The target was an NlpC/P60 family protein from Microvirga.

Target sequence: MPQDRLAYLNALGSLPWSQENTCWHFVQRVRRDLFGVDDLPTIAPDLVSHPERRKAIFDSHSARSDWIEVKTPQDGDLAIMTKAHDLHVGIWLLVGSRGLIWHSDIGHNLVSETIMEVTQLRRWKLTFYRHA

Starting antibody Fv (each chain numbered sequentially; H: marks heavy-chain residues, L: light-chain residues, and target residues have no prefix): VH: QVQLVQSGAEVKKPGSSVKVSCKASGGTFRYNAFSWVRQAPGQGLEWMGGIIPVLGEINYAQKFQGRVTITADESTSTAYMELSSLRSEDTAVYYCARRSEDISTRALAYWGRGTLVTVSS VL: DIQMTQSPSTLSASVGDRVTITCRASEGISNYLAWYQQKPGKAPKLLIYKATNLQSGVPSRFSGSRSGTEFTLTISSLQPDDFATYYCQQEYSYPLTFGGGTKVEIK

Here is the predicted structure of the unmutated complex.
């Protein structure tokens, strides 16, 4: 378990986006490394291969029922960002007392954003999920 | 203060191997990304590969795949680069470098002084 | 691999000149481009990261810009300390790759 969460997240920023290091892979790795769990299904190849169906792939997956929608995020919750058919995943992480949405996407490095930045500036629909 | 201290110059024969060390201070070694960059006399800079110890992540430029081995020892805060099957064309200064603290960039903010490796018969 | 084409390879200039060095990426790299300065016998020194951001301790006469896949390093008024070789480097994807360098010489 990493002892310095910010330093760990900075180290992840050293990895550029690739088909083996997608937004989904980032969240899987963080849940594994910071929370000791391996509870995300392996759907990243489907998300990469079918960009026009990402939301549908997420919504219809058999593991979907393991996750409950929550109004107020807690440390480790998924942050699901959607636009039309598209879906992007991040994770709500506390660094000190401050919670932000951490995510990695093609053409970007790892970034952290507020709920306002995600919803108002980037115009994503944002939903938080917690493992049941 | 970040410092990267490299091992001394080496003279090697063709066909042998060289292992260059890079001892890091100033920060927590396991969380930093380290790169190896070489420069032949009168030539430009060439990225060979890098390591991120906390992630267990090692990446090599394809040109060096199969001849280069990059490792790290967290107990001594030391990164290593080993190049095998040396040829005269491998005569170069070998630098270790460390990524910036700024999460937004992978730029190499800190550099060792370099290690001259001379390959001659 | 992403190839970085740097020009010119050599540039002669006088103290006080405005100097411009260009680097072009073979494919899109967003703004993930760094600039380094290297003097003979010394390690490279980071000047600019993320195309436009000045590294701490670097004089403000250095600046970077981007237009598509073309990147420019500008020295607004060349000083004696600025005669060196300059390298660009893409930081977008592995392998990290450098331009061929630009040697800035006294005219």
């Amino acid at each position: 378990m990493p002892q310095d969460r910010l330093a760990y997240l900075n180290a992840l920023g050293s990895l550029p986006w690739s088909q083996e290091n997608t937004c989904w892979h980032f969240v899987q790795r963080v849940r594994r490394d910071l929370f000791g769990v391996d509870d995300l299904p392996t759907i990243a190849p489907d998300l990469v291969s079918h960009p026009e169906r990402r939301k549908a792939i997420f919504d219809s997956h058999s593991a979907r029922s393991d996750w409950i929608e929550v109004k107020t995020p807690q440390d480790g919750d998924l942050a699901i960002m959607t636009k039309a058919h598209d879906l992007h995943v991040g994770i709500w992480l506390l660094v000190g007392s401050r919670g932000l949405i951490w995510h990695s996407d093609i053409g970007h490095n790892l970034v952290s954003e507020t709920i306002m930045e995600v919803t108002q500036l980037r115009r994503w629909k944002l939903t938080f999920y917690r493992h049941a | 203060q970040v410092q990267l201290v490299q091992s001394g110059a080496e003279v090697k024969k063709p066909g042998s191997s060289v292992k260059v060390s890079c001892k890091a201070s100033g920060g927590t070694f396991r969380y930093n990304a380290f790169s190896w960059v070489r420069q032949a006399p009168g030539q430009g800079l060439e990225w060979m590969g890098g390591i991120i110890p906390v992630l267990g992540e090692i990446n090599y430029a394809q040109k060096f795949q199969g001849r280069v081995t990059i490792t790290a020892d967290e107990s001594t805060s030391t990164a290593y680069m080993e190049l095998s099957s040396l040829r005269s064309e491998d005569t170069a200064v070998y630098y270790c470098a460390r990524r910036s603290e700024d999460i937004s960039t992978r730029a190499l903010a800190y550099w060792g002084r370099g290690t001259l490796v001379t390959v001659s018969s | 691999d992403i190839q970085m084409t740097q020009s010119p390879s050599t540039l002669s200039a006088s103290v006080g000149d405005r100097v411009t060095i260009t680097c072009r990426a073979s494919e899109g790299i967003s703004n993930y481009l760094a600039w380094y300065q290297q003097k003979p016998g010394k390690a490279p020194k980071l000047l600019i990261y993320k195309a436009t951001n000045l590294q701490s301790g670097v004089p403000s006469r250095f600046s970077g810009s981007r237009s598509g896949t073309e990147f420019t390093l500008t020295i607004s008024s060349l000083q004696p300390d600025d005669f060196a070789t300059y390298y660009c480097q893409q930081e977008y994807s592995y392998p990290l790759t450098f331009g061929g360098g630009t040697k800035v010489e006294i005219k």

The structures and binding effects described here, however plausible, were computed rather than measured.

## Trial 1: CDR-H3 and CDR-L1

Carrying H:E101D/H:T105D/L:Y32H, the binder was predicted to bind the target more readily. L:Tyr32 had rested against His108 and Asn109, hydrogen-bonding to the latter's backbone. The smaller histidine bonded instead to the backbone of Gly107 and His108, while L:Ser30 and H:Arg106 gained backbone partners and L:Tyr94 lost its bond to Ser14. H:Asp101 only grazed Asn10, and H:Asp105 made no lasting contact. No mutation could be credited separately, and all three passed into the new parent.

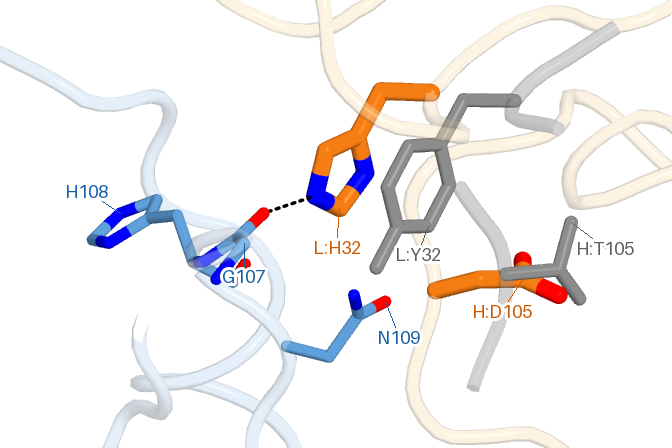
L:Y32H and H:T105D near Gly107, His108 and Asn109, with old side chains gray, new ones orange and target residues blue. Each close-up shows one of several predicted models, with close polar atoms joined by dashes; the text counts only contacts that most of the models share.

## Trial 2: Light-chain position 30

When L:S30N was introduced, predicted binding became far looser, and no reliable pose emerged. In the parent, which was retained, L:Ser30 of CDR-L1 lay against Gly107 and hydrogen-bonded to its backbone. So close an approach to a glycine loop may have left little room for asparagine.

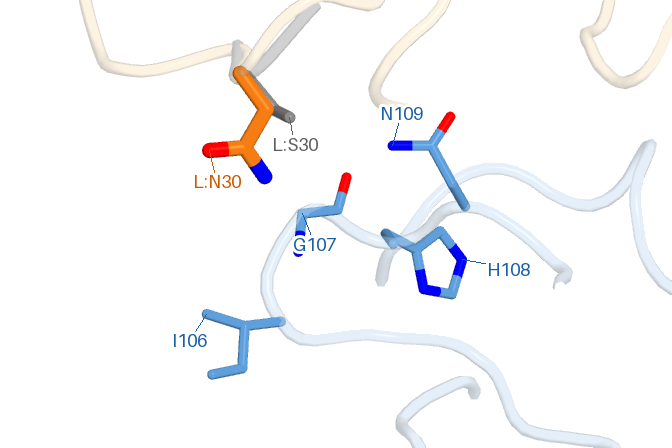
L:S30N laid onto the parent's pose, beside Gly107, His108 and Asn109.

## Trial 3: Heavy-chain position 101

For H:D101P, the computed consequence was much worse binding, without a dependable pose. H:Asp101 had only brushed Asn10, so lost contacts explained little. Proline restricts the backbone and lacks an amide hydrogen, and may have distorted CDR-H3. It was discarded.

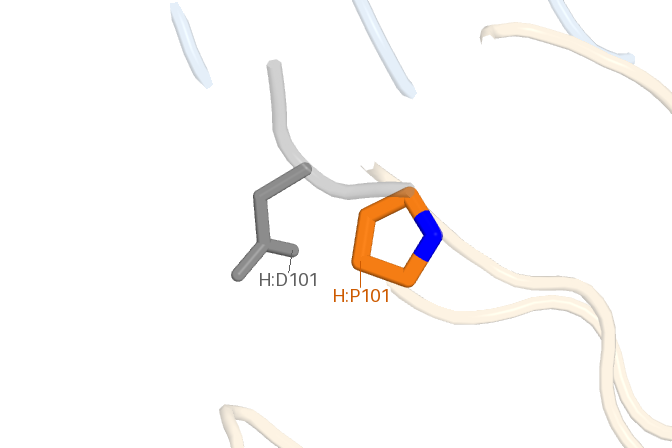
H:D101P, with no target residue close enough to be drawn.

## Trial 4: CDR-L1 and CDR-L3

There was reason to expect that L:N31I/L:Y92R/L:Y94P made binding far weaker, and the complex could not be placed with confidence. L:Asn31 had hydrogen-bonded to Asn109, L:Tyr92 had met Trp17 through packing and a backbone bond, and L:Tyr94 had covered Pro16. Isoleucine could not supply the side-chain bond, and proline may have reshaped CDR-L3. The set was dropped.

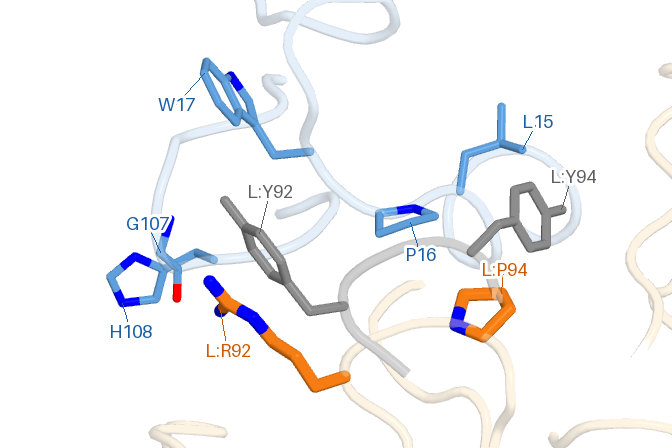
L:Y92R and L:Y94P near Pro16, Trp17 and His108.

## Trial 5: CDR-H1, CDR-H2 and CDR-L1

The binder was altered by H:Y31W/H:I52H/L:H32K. Its modelled grip loosened greatly, leaving no trustworthy pose. The changes put a larger ring against the helical Ala7 and Tyr8, a polar ring against Ser14 and Leu15, and a flexible cation where L:His32 had bonded to the target backbone. Any could have been responsible, and none was kept.

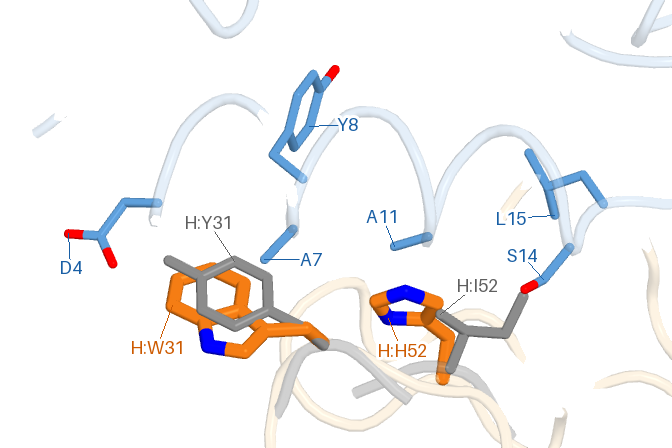
H:Y31W and H:I52H laid onto the parent's pose, near Ala7, Tyr8, Ser14 and Leu15.

## Trial 6: Light-chain position 31

With L:N31H, the binder was predicted to bind less readily. Asparagine had hydrogen-bonded to Asn109, whereas histidine made no persistent contact. The ring probably could not reproduce the amide's geometry, and the parent stood.

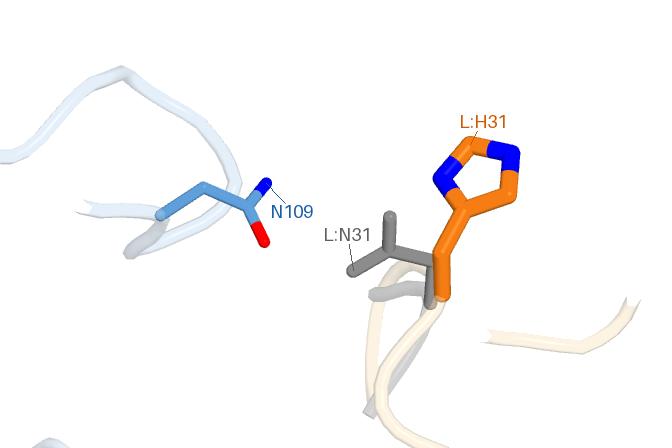
L:N31H beside Asn109.

## Trial 7: CDR-H1 and two light-chain loops

Introducing H:Y31N/L:S30N/L:H32S/L:L96R gave far looser predicted binding and no credible pose. The set removed the ring lying on Ala7 and Tyr8, shortened the side chain reaching Gly107 and His108, and put a charge where L:Leu96 had touched Pro16. Because L:S30N had been damaging alone, little could be learned about the others. All were dropped.

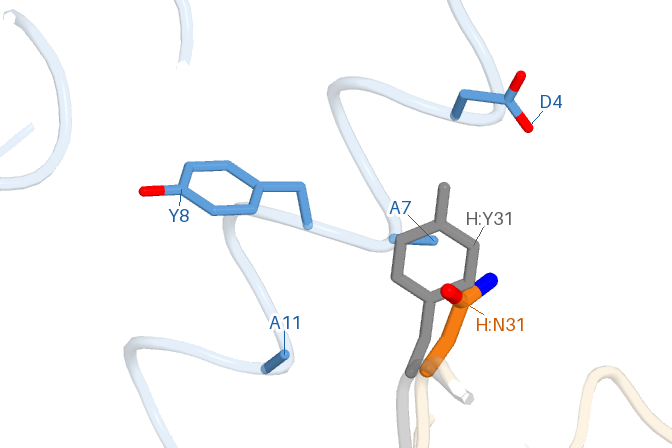
H:Y31N laid onto the parent's pose, near Asp4, Ala7 and Tyr8.

## Trial 8: CDR-L2 and CDR-L3

Under L:K50R/L:Y92M/L:Y94V, computed binding held about steady. L:Arg50 skimmed Asn109 as lysine had. L:Met92 preserved the backbone bond and packing with Trp17 and also reached His108, while L:Val94 still covered Pro16. Nonpolar side chains thus seemed able to replace both tyrosines in this combination, but the parent was unchanged.

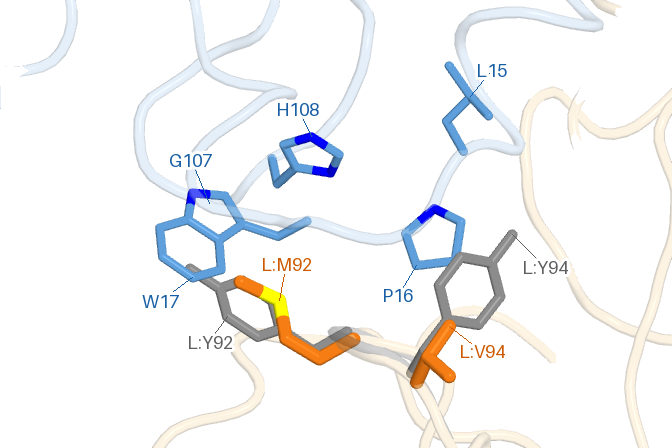
L:Y92M and L:Y94V near Pro16, Trp17 and His108.

## Trial 9: Light-chain position 96

The prediction gave reason to expect stronger binding from L:L96W. Like leucine, this CDR-L3 tryptophan lay against Pro16, and its broad face may have suited the proline ring better. The contacts alone did not explain the gain, since H:Arg106 lost bonds to the Gly13 and Leu15 backbone and L:Asn31 lost its bond to Asn109. This variant became the parent.

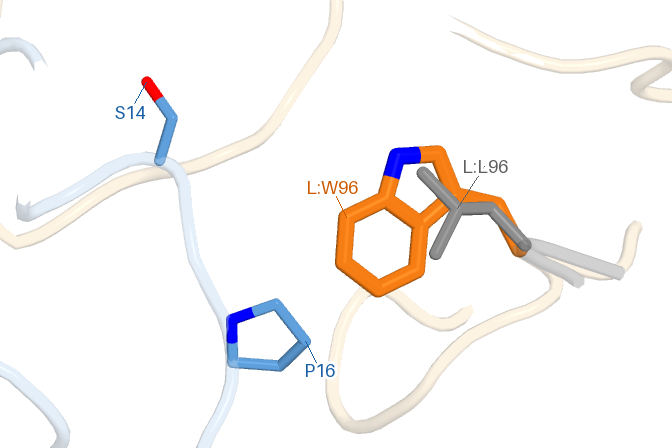
L:L96W beside Ser14 and Pro16.

## Trial 10: CDR-H1, CDR-H3 and CDR-L1

The mutations H:Y31Q/H:R99Y/H:R106L/L:S30V were applied. The predicted grip was greatly loosened, and the pose was unresolved. H:Arg99 had hydrogen-bonded to Ser14 and the Asn10 backbone, H:Arg106 to Asn109, and L:Ser30 to the Gly107 backbone. Replacing these donors together with the H:Tyr31 ring plausibly removed too much at once. The parent remained.

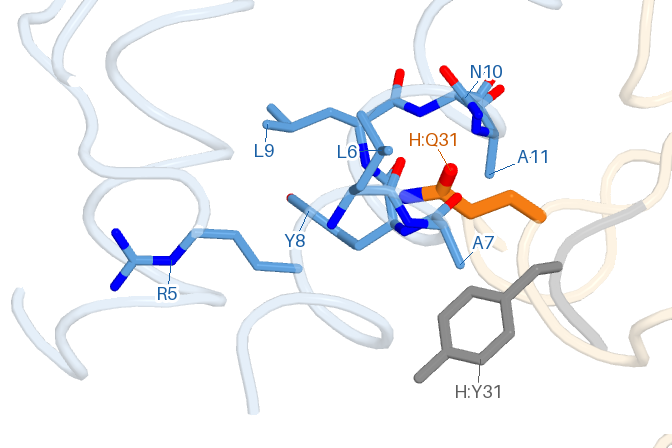
H:Y31Q laid onto the parent's pose, near Ala7, Tyr8 and Ala11.

## Trial 11: CDR-H2, CDR-H3 and CDR-L3

Bearing H:I58T/H:S104D/L:E91H, the binder was predicted to bind far less readily and found no convincing pose. None of the original residues had held a steady contact with the target, so the contacts offered no explanation, although the set did add one negative charge and remove another. It was not carried forward.

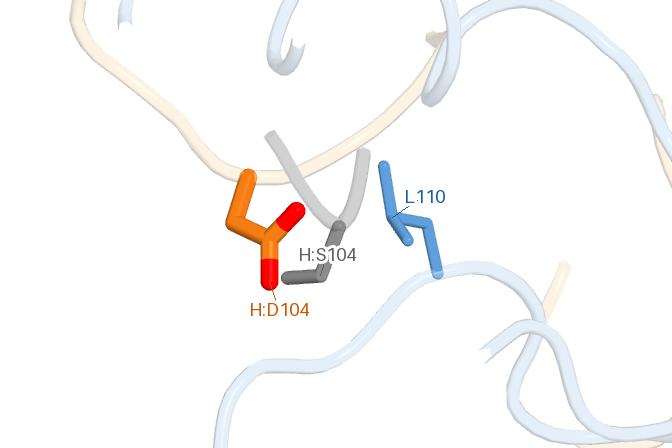
H:S104D laid onto the parent's pose, near Leu110.

## Trial 12: Heavy-chain position 106

Once H:R106W was introduced, modelled binding was far looser, with no reliable pose. H:Arg106 had lain along Ser14 and Pro16 while hydrogen-bonding to Asn109. A rigid indole probably could not match the reach and bonding capacity of arginine, which was retained.

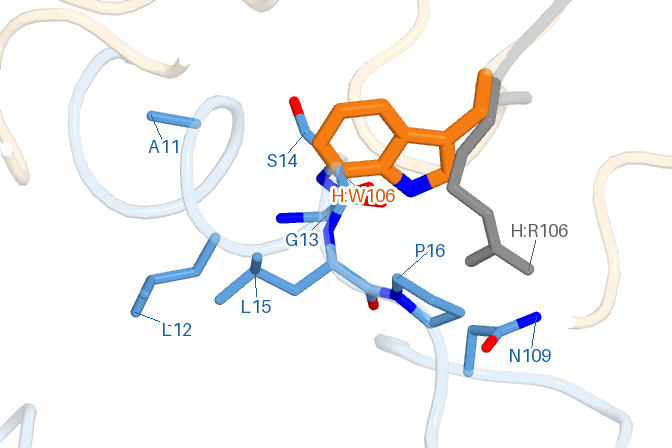
H:R106W laid onto the parent's pose, near Ser14, Pro16 and Asn109.

## Trial 13: CDR-H1 and CDR-H3

The predicted consequence of H:Y31V/H:A33T/H:R99Y/H:I103A was much worse binding, and the pose was uncertain. Valine offered less surface to Ala7 and Tyr8, as did alanine where H:Ile103 had met Asn10, Trp102 and Leu110. Threonine added bulk near Ser14, and tyrosine replaced the hydrogen-bonding H:Arg99. These effects could not be separated, and the set was dropped.

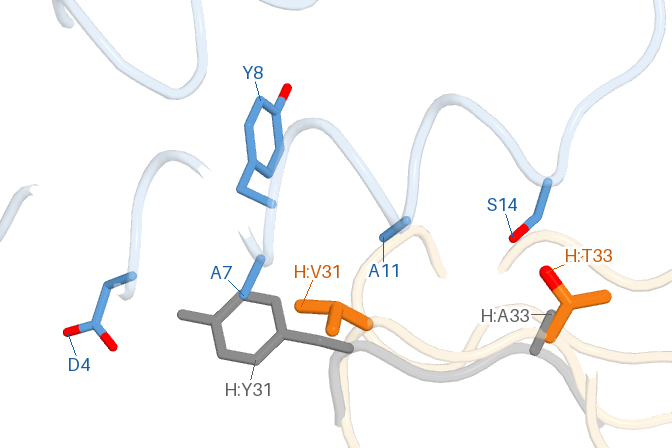
H:Y31V and H:A33T laid onto the parent's pose, near Ala7, Tyr8 and Ser14.

## Trial 14: CDR-H3 and CDR-L3

There were computed grounds to expect weaker binding from H:R99V/H:S104D/L:S93T. H:Val99 lost the arginine's bonds to Asn10 and Ser14, and only grazed the latter. H:Asp104 bonded through its backbone to Asn109, H:Arg106 regained the Gly13 backbone, and L:Thr93 remained marginal, near Pro16 and Trp17. These gains apparently fell short of the loss, and the parent stood.

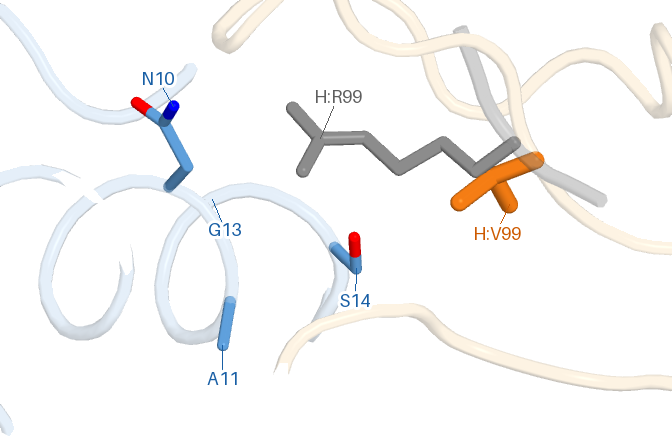
H:R99V near Asn10, Gly13 and Ser14.

## Trial 15: Heavy-chain position 99

The binder was altered by H:R99V alone. Its predicted grip was thereby loosened. Valine again made only glancing contact with Ser14, and L:His32 lost its bond to Gly107, although H:Arg106 bonded to Gly13. In this pose, the end of the target helix seemed to favor a long hydrogen-bond donor, and arginine stayed in the parent.

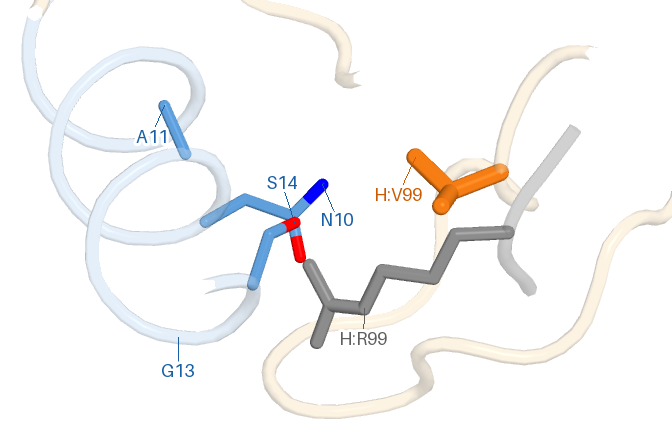
H:R99V beside Asn10, Gly13 and Ser14.

## Trial 16: Heavy-chain position 104

With H:S104D alone, the binder was predicted to bind far less readily. Serine had made no lasting contact, and aspartate merely brushed Asn109. The contacts did not account for so large a loss, though an unpartnered carboxylate near an interface can be costly to desolvate. The variant was set aside.

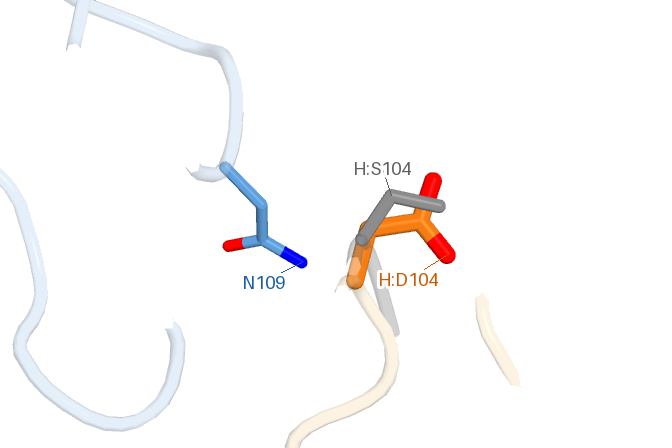
H:S104D beside Asn109.

## Trial 17: CDR-H2, CDR-H3 and CDR-L3

When H:P53L/H:R99V/H:S104D/L:E91H was introduced, predicted binding became far tighter. The pose shifted: H:Val99 now rested against Asn10, and H:Asp104 lay against Trp102 and hydrogen-bonded to Ser112. H:Thr28 gained bonds to Asp4 and H:Ile52 reached Ala11, while H:Glu57 gave up a salt bridge with Arg29. Positions H:53 and L:91 made no steady contact before or after, so any contribution was presumably indirect.

H:R99V and H:S104D had each been unfavorable alone, and the new pose may have given them more suitable surroundings. H:P53L was the only previously untried mutation, but it was never isolated. All four were kept.

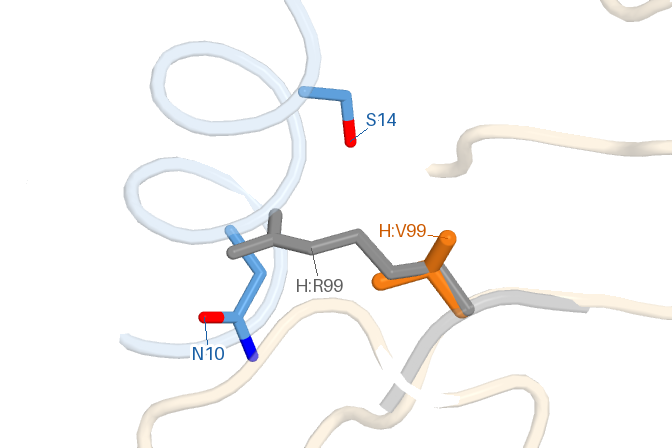
H:R99V near Asn10 and Ser14, with the old binder laid onto the new pose.

## The final design and the target's preferences

The best design combined the mutations of trials 1, 9 and 17. It had a confidently modelled interface and was predicted to bind far better than the start.

Final sequence: VH: QVQLVQSGAEVKKPGSSVKVSCKASGGTFRYNAFSWVRQAPGQGLEWMGGIILVLGEINYAQKFQGRVTITADESTSTAYMELSSLRSEDTAVYYCARVSDDIDDRALAYWGRGTLVTVSS VL: DIQMTQSPSTLSASVGDRVTITCRASEGISNHLAWYQQKPGKAPKLLIYKATNLQSGVPSRFSGSRSGTEFTLTISSLQPDDFATYYCQQHYSYPWTFGGGTKVEIK

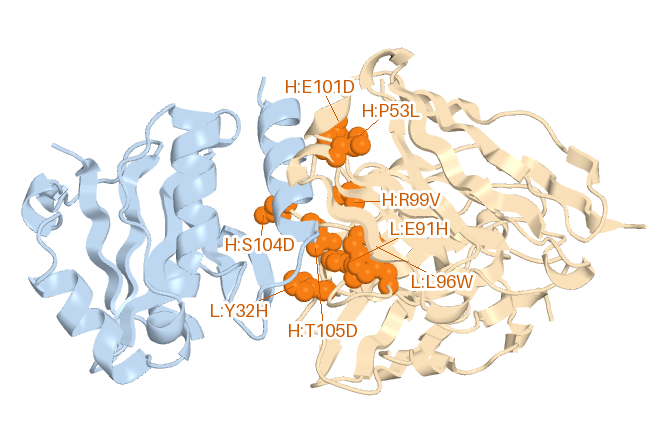
The final complex, with the target pale blue, the binder pale orange and side chains differing from the start as orange spheres.

The predictions favored nonpolar cover for the target's N-terminal helix and the following loop. H:Tyr31 lay over Asp4, Ala7 and Tyr8, while H:Ile52, H:Val54 and H:Leu55 together covered Tyr8, Ala11, Leu12 and Leu15. L:Tyr94 met Pro16, and the favored tryptophan at L:96 ended against Ser14.

Polar sites favored well-placed hydrogen bonds. Asn10 engaged the CDR-H3 backbone and H:Arg106, whose long side chain also reached the Gly13 and Leu110 backbone. At the edges, H:Thr28 bonded to Asp4, L:His32 to the His108 backbone, and the L:Tyr92 backbone to Asn109.

In the earlier pose, the predictions disfavored asparagine at L:30, histidine at L:31, proline at H:101 and tryptophan at H:106, as well as every set that replaced H:Tyr31. They favored valine at H:99 and aspartate at H:104 only alongside H:Leu53 and L:His91, in the shifted pose where the aspartate found a partner in Ser112.